Side-chain replacements in a minibinder against an N-acetyltransferase

The target was an N-acetyltransferase from an Actinomycetota bacterium.

Target sequence: MAVTVIWRTQTARSVKSLTKRFPKLAMRLVSRDLCQTYQMAFEVRIREVAPDFPVQQSKSEYDDWGLKSPEVAGIEISRWIIEVSIDNAWHEVGNLSAHAVWYGPTQGSKAMNIGISILEDYRGKGIGSIAQKLLAQELHQRGYVRVEASTDISNIPEQRALQRAGFNYEGTLRQAQARADGLHDLQVWSHLS

Starting binder sequence: GSRITLDEALVTIEKDGKTYNFIIPIFVDADKGEDEDEITVYLVDKNGIPKKISDEEFNSYLD

Co-folded model of the target and the binder:
Amino acid sequence: MAVTVIWRTQTARSVKSLTKRFPKLAMRLVSRDLCQTYQMAFEVRIREVAPDFPVQQSKSEYDDWGLKSPEVAGIEISRWIIEVSIDNAWHEVGNLSAHAVWYGPTQGSKAMNIGISILEDYRGKGIGSIAQKLLAQELHQRGYVRVEASTDISNIPEQRALQRAGFNYEGTLRQAQARADGLHDLQVWSHLS
Amino acid sequence: GSRITLDEALVTIEKDGKTYNFIIPIFVDADKGEDEDEITVYLVDKNGIPKKISDEEFNSYLD
Repeated sequence: MAVTVIWRTQTARSVKSLTKRFPKLAMRLVSRDLCQTYQMAFEVRIREVAPDFPVQQSKSEYDDWGLKSPEVAGIEISRWIIEVSIDNAWHEVGNLSAHAVWYGPTQGSKAMNIGISILEDYRGKGIGSIAQKLLAQELHQRGYVRVEASTDISNIPEQRALQRAGFNYEGTLRQAQARADGLHDLQVWSHLS
Repeated sequence: GSRITLDEALVTIEKDGKTYNFIIPIFVDADKGEDEDEITVYLVDKNGIPKKISDEEFNSYLD
């Protein structure tokens, strides 16, 4: 049995964490070469759909809302499905949403806040970063200067995806989101035209 | 806010004439201990699609 590890960055902390979690891997580790990112061969697109389109459901700890307010039914929301091409066929792998956030009464103060959900089997492949970049670009073409996303301070995969999509971290909103288990801090990230 | 360092390991295991590829993203917070690091293991199929697996399943490839 031969084991090879190629690191994206290879920090001392990352190596220590991985080898502590998987001691059997540490005993077999041969890592000497380039920091590399694997390349995913997915062709990714987004396709706008009706707000009530029956998107495929996914489970996430960040969507365990508990009792939702009936007032959210009045929020105007836009929706896209995320598709990947596999064997010359498009497969639904997730969805995006966008809704307006007004920072003042002028049209230029209308930002678009986006949400994303990726089906569990398709996470960790760079699809979410490509999809959010595509949506930010589409919204800029529609005339929105500011596209924003908010995510839990513990949601590291989404923070990484936003960074790769060209979003910039702007700050933490304390106790901004109530879910079934209580109040959570959200990060705000922005993509500017 | 704490700085968050993202790293990623591509692990290849060659065993019994078969090749297994894993992607292991690692999220670290410089202000927290390594027990707080978030590690997820994905097994990559022949089409490049990662599927999340448990620590127990990953360890079984190392036996």

All structures here were computed, so every effect on binding is a prediction rather than a measurement.

The first trial made D37H, E38S and N59W in the starting binder, the initial template. D37 had formed a salt bridge with target R13 and a hydrogen bond with S17, E38 had no steady partner, and N59 grazed target F22 and K24. Together, the replacements decreased predicted affinity. No reliable complex emerged, perhaps because histidine could not replace the charge facing R13.

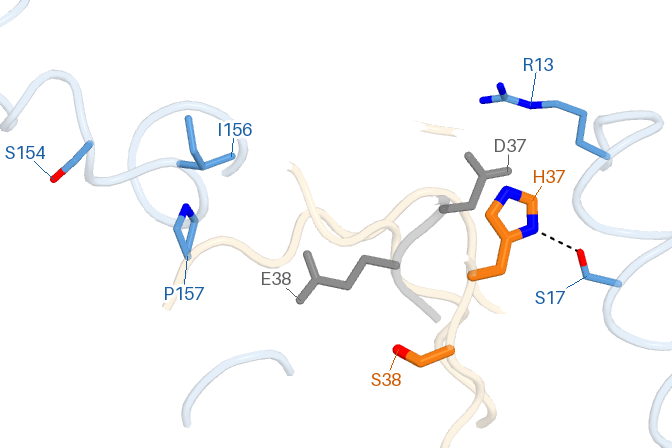
D37H and E38S near target R13 and S17, with old side chains gray, new ones orange and target residues blue. Each close-up shows one of several predicted models, with close polar atoms joined by dashes; some don't hold up in repeat predictions, and the text doesn't count them.

The second trial paired L6Y with I39D. Binder L6 had brushed target R8, T9 and R164, while I39 lay against target S17, L18 and R21. With both replacements, the binder was expected to bind worse. Its placement became uncertain, plausibly because a carboxylate suited the partly nonpolar site of I39 poorly.

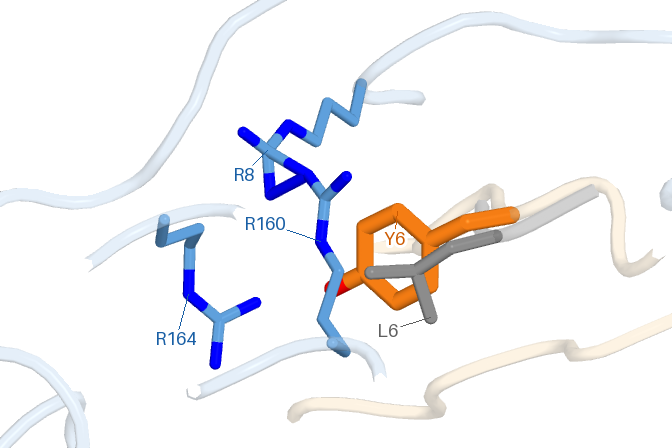
L6Y, overlaid on the earlier pose, near target R8, R160 and R164.

Next, Y61F removed a hydroxyl from a binder helix residue that only just reached target M1. The binder was predicted to hold about as tightly, and the template was kept. The pose shifted, but phenylalanine made the same marginal contact, suggesting that the hydroxyl contributed little.

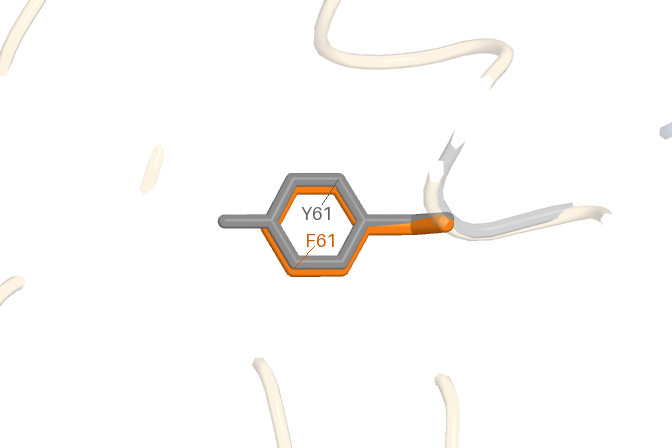
Y61F, with the old binder overlaid on the new pose.

The fourth trial combined I13K, A30F and F58N. In the binder's first strand, I13 had rested on target M1 and V3; loop residue A30 had no stable contact, and helix residue F58 met target F22 and L25. The changes lowered computed affinity. No convincing pose remained, probably because hydrophobic contacts had been given polar side chains.

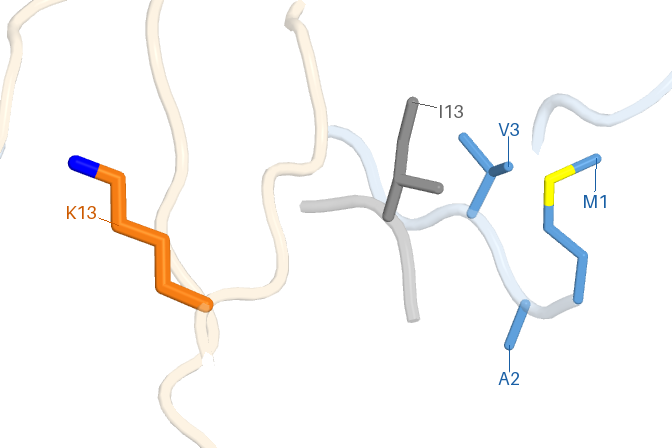
I13K, overlaid on the earlier pose, near target M1, A2 and V3.

L62K altered a binder helix residue that leaned on target K24 and L25. With this replacement, the binder was predicted to bind worse. It could not be placed reliably; lysine likely sacrificed nonpolar packing while bringing a like charge near K24.

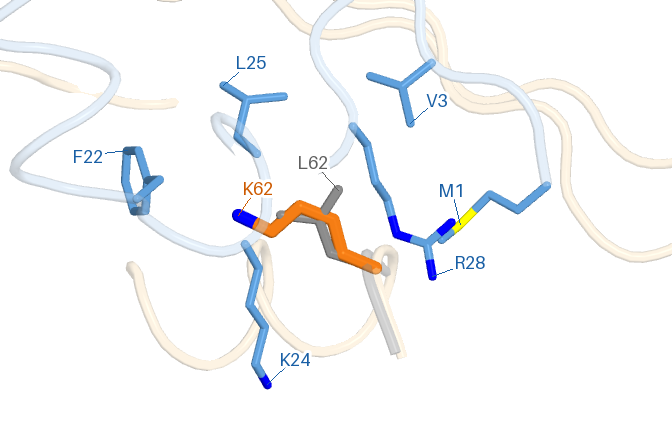
L62K, overlaid on the earlier pose, near target K24, L25 and R28.

The sixth trial made F27W and D55M. Binder F27 had no consistent partner, whereas D55 paired with target R21 and touched F22. The replacements left the modelled binder holding less tightly. No clear pose was found. Loss of the salt bridge was a possible cause, though the larger ring could also have interfered.

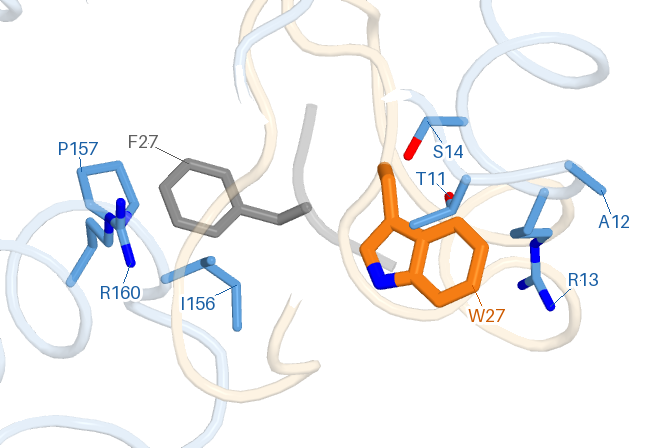
F27W, overlaid on the earlier pose, near target R13, S14 and R160.

F58D by itself exchanged the binder ring lying on target F22 and L25 for a carboxylate. This decreased predicted affinity. As in the trial containing F58N, the complex was poorly defined, supporting the inference that this patch needed a hydrophobic partner.

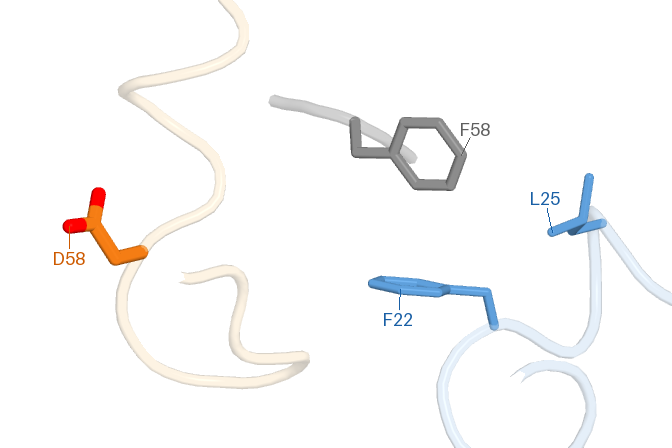
F58D, overlaid on the earlier pose, beside target F22 and L25.

The eighth trial put I4G and D7G into the binder's first strand. I4 had no steady contact, while D7 hydrogen-bonded to target S14 and the backbone of T9, Q10 and T11. With both glycines, the binder was predicted to bind far better, and it became the template. G7 only skimmed target T9 and S14, and binder I39 lost a backbone hydrogen bond to target R21. However, binder G4 and S2 now paired backbone to backbone with target V44 and I46, and binder R3 settled against target R45 and W90. Glycine's flexibility may have let the chain reach this additional strand, although neither replacement was tested alone.

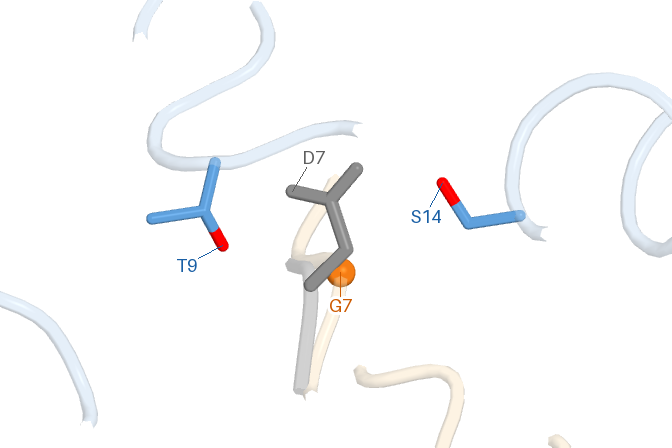
D7G near target T9 and S14, with the old binder overlaid on the new pose.

V11L, I24Y and D55W followed. Binder V11 had contacted target V5 and L25, I24 touched target L18, and D55 paired with target R21. The set left predicted binding far weaker. No dependable pose resulted; the larger side chains may have crowded a close-fitting surface, and tryptophan could not keep the salt bridge.

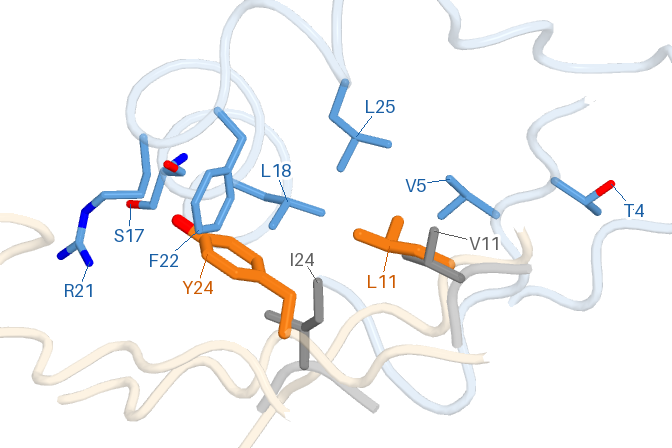
V11L and I24Y, overlaid on the earlier pose, near target V5, L18 and L25.

The tenth trial joined E14Y, I24V and F58R. The backbone of binder E14 had paired with target A2, while I24 and F58 covered target L18, F22 and L25. These changes sharply decreased computed affinity. The binder found no settled position. A charge at position 58 was again a likely contributor.

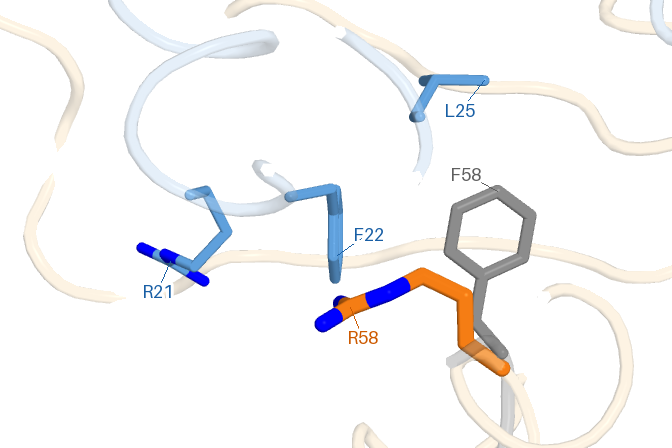
F58R, overlaid on the earlier pose, near target R21, F22 and L25.

E38S was then tried alone. In the current template, this residue of the binder's third strand formed a salt bridge with target K133. With serine there, the binder was expected to bind far worse. No trustworthy complex was obtained, suggesting that the charge pair, absent from the starting design, had become important.

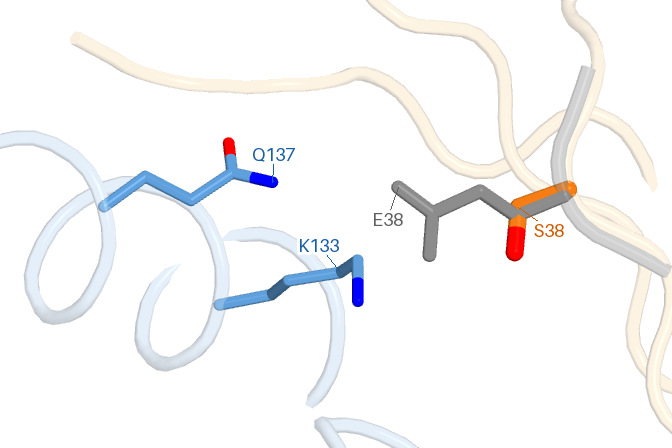
E38S, overlaid on the earlier pose, near target K133 and Q137.

The twelfth trial made G33D and I39E. The backbone of binder G33 had hydrogen-bonded to target R13, and I39 rested on target S17 and R21. The pair left the modelled binder holding far less tightly, with its position unresolved. As with I39D, a nearby arginine apparently did not make an acid a substitute for isoleucine, though losing the loop glycine may also have mattered.

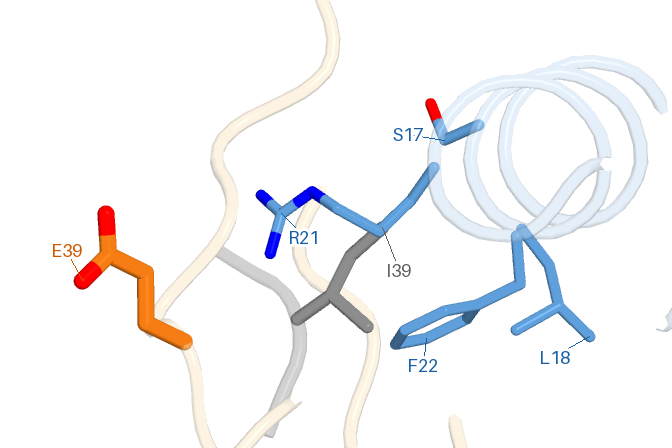
I39E, overlaid on the earlier pose, near target S17, L18 and R21.

E8Q and K32R came next. Binder E8 had formed salt bridges with target R8 and R164 alongside its strand pairing, and K32 bonded through its backbone to target R13. The changes greatly reduced predicted affinity. No credible pose remained. Because K32R preserved charge, neutralizing E8 seemed the likelier cause.

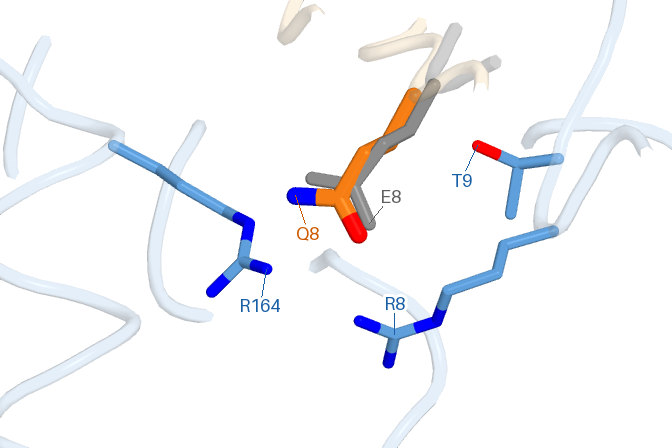
E8Q, overlaid on the earlier pose, near target R8, T9 and R164.

The fourteenth trial combined L10Y and Y42T. Binder L10 had lain against target I6 and R8, and Y42 against target Q163. With these replacements, the binder was predicted to bind worse. Y10 kept its backbone pairing and hydrogen-bonded to target R164, as T42 did to Q163. Packing on target I6 and W90 was lost, but the contacts did not clearly explain the decline.

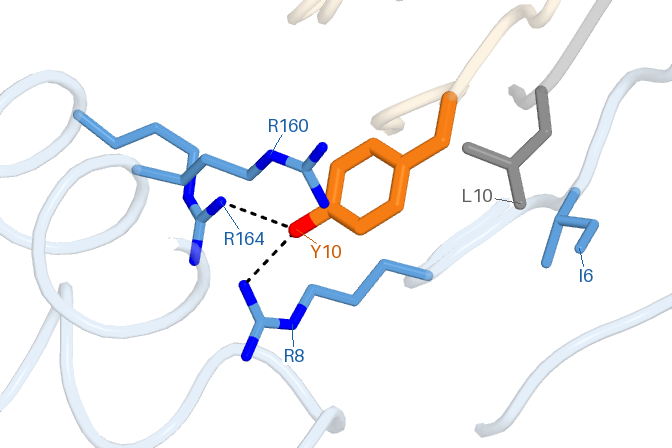
L10Y among target I6, R8, R160 and R164.

P25D replaced a proline in the binder's second strand that had no lasting target contact. It left the modelled binder holding more tightly and was carried into the template. D25 formed a salt bridge with target R164, which probably outweighed the lost packing of binder L10 on target I6. Removing proline may also have suited the strand.

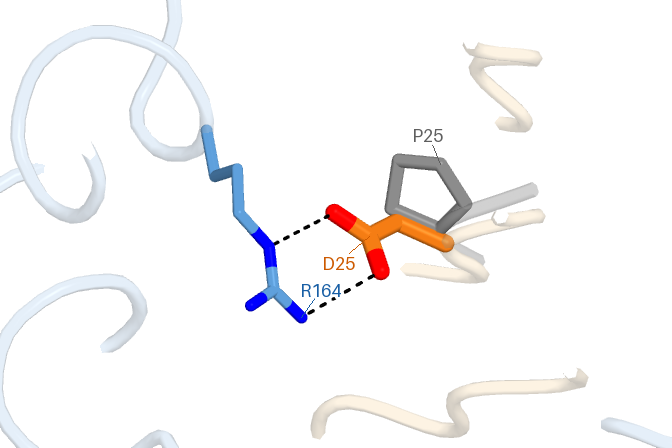
P25D beside target R164.

The sixteenth trial made A9Y, V28Y and K32H. Binder A9 had sat against target W7, while V28 and the backbone of K32 contacted target R13. The changes steeply decreased computed affinity. The complex could not be modelled reliably, possibly because tyrosine lacked room where alanine had fitted against tryptophan.

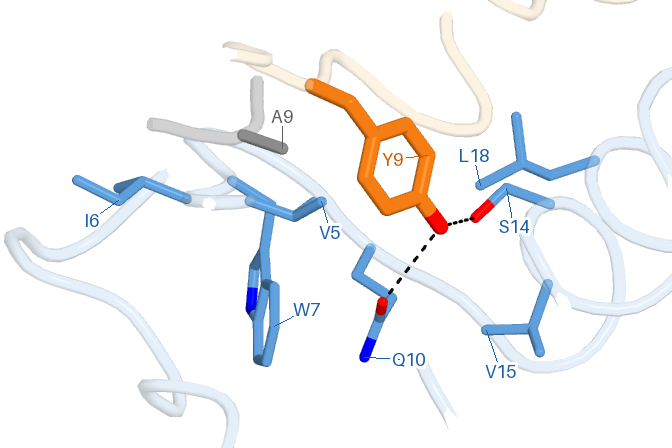
A9Y near target W7, S14 and L18.

V11I, F27L and E34W were tried together. Binder V11 had touched target V5 and L25, F27 lay on target K133 and L134, and E34 paired with target K16. So altered, the binder was expected to bind far worse. I11 kept its partners, L27 met target I130 and K133, and W34 spread over target R13, K16 and K20. The salt bridge to K16 vanished, as did that between binder D35 and target K20, so added packing may have been a poor trade for charge pairing.

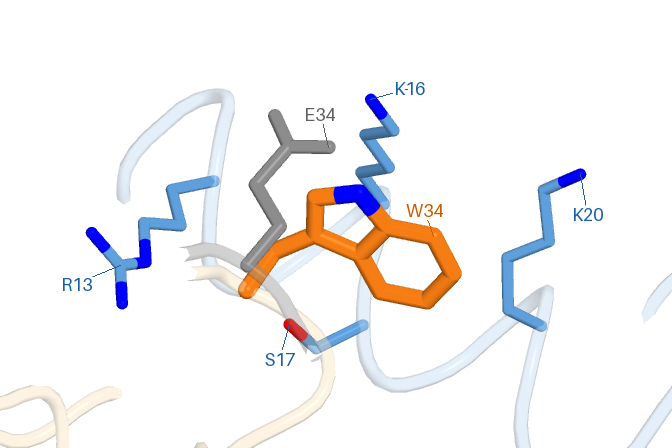
E34W near target R13, K16, S17 and K20.

The eighteenth trial combined R3I, V28I and E36K. Binder R3 had formed a salt bridge with target E43 and touched R45 and W90; V28 met target R13, and E36 had no steady partner. The set left predicted binding tighter and was retained. I3 lay on target E43 and W90, I28 reached target S14 as well as R13, and K36 remained unengaged. Better packing may have offset the lost contacts, including those of binder S2 and D35 with target I46 and K20, but no single replacement could be credited.

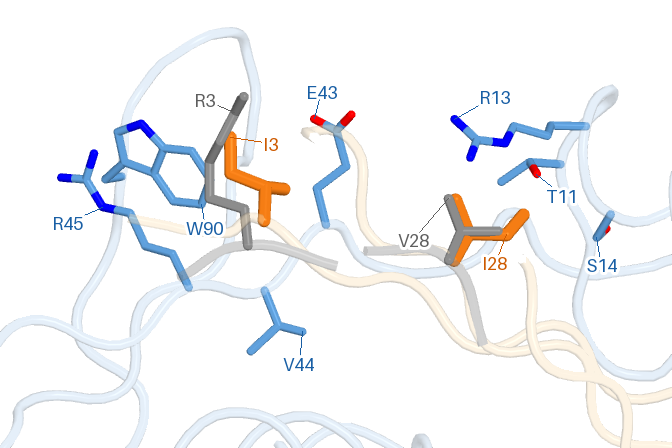
R3I and V28I near target R13, S14, E43 and W90.

This design was the best overall, carrying R3I, I4G, D7G, P25D, V28I and E36K. Its interface was modelled with confidence, and it was predicted to bind far better than the starting binder.

Final binder sequence: GSIGTLGEALVTIEKDGKTYNFIIDIFIDADKGEDKDEITVYLVDKNGIPKKISDEEFNSYLD

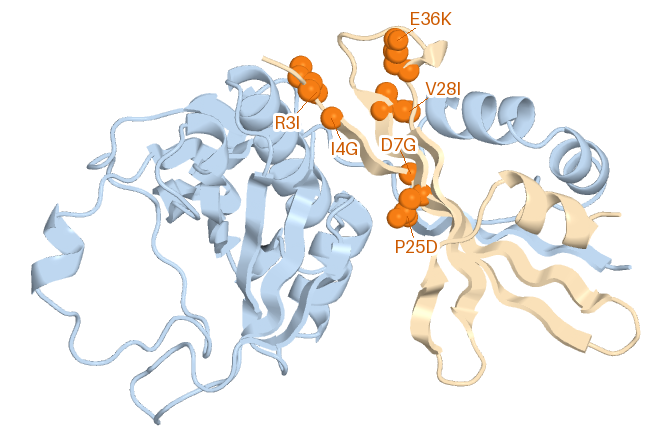
The final complex, with the target pale blue, the binder pale orange and side chains that differ from the start as orange spheres.

The predictions favored a binder strand that paired its backbone with target A2 through T9 and reached V44, with glycines together at binder positions 4 and 7. They favored compact nonpolar side chains at binder A9, V11, I13, I24 and I39, isoleucines at 3 and 28, and hydrophobic F58 and L62 over the target's F22 and L25 patch. Binder acids E8 and D25 suited target R164, and E38 suited target K133; less directly, the trials supported E34, D37 and D55 facing target K16, R13 and R21. The changes to avoid were neutralizing those acids, putting polar or charged groups on the hydrophobic contacts and, judging from combined replacements, adding bulky rings at positions 9 and 24.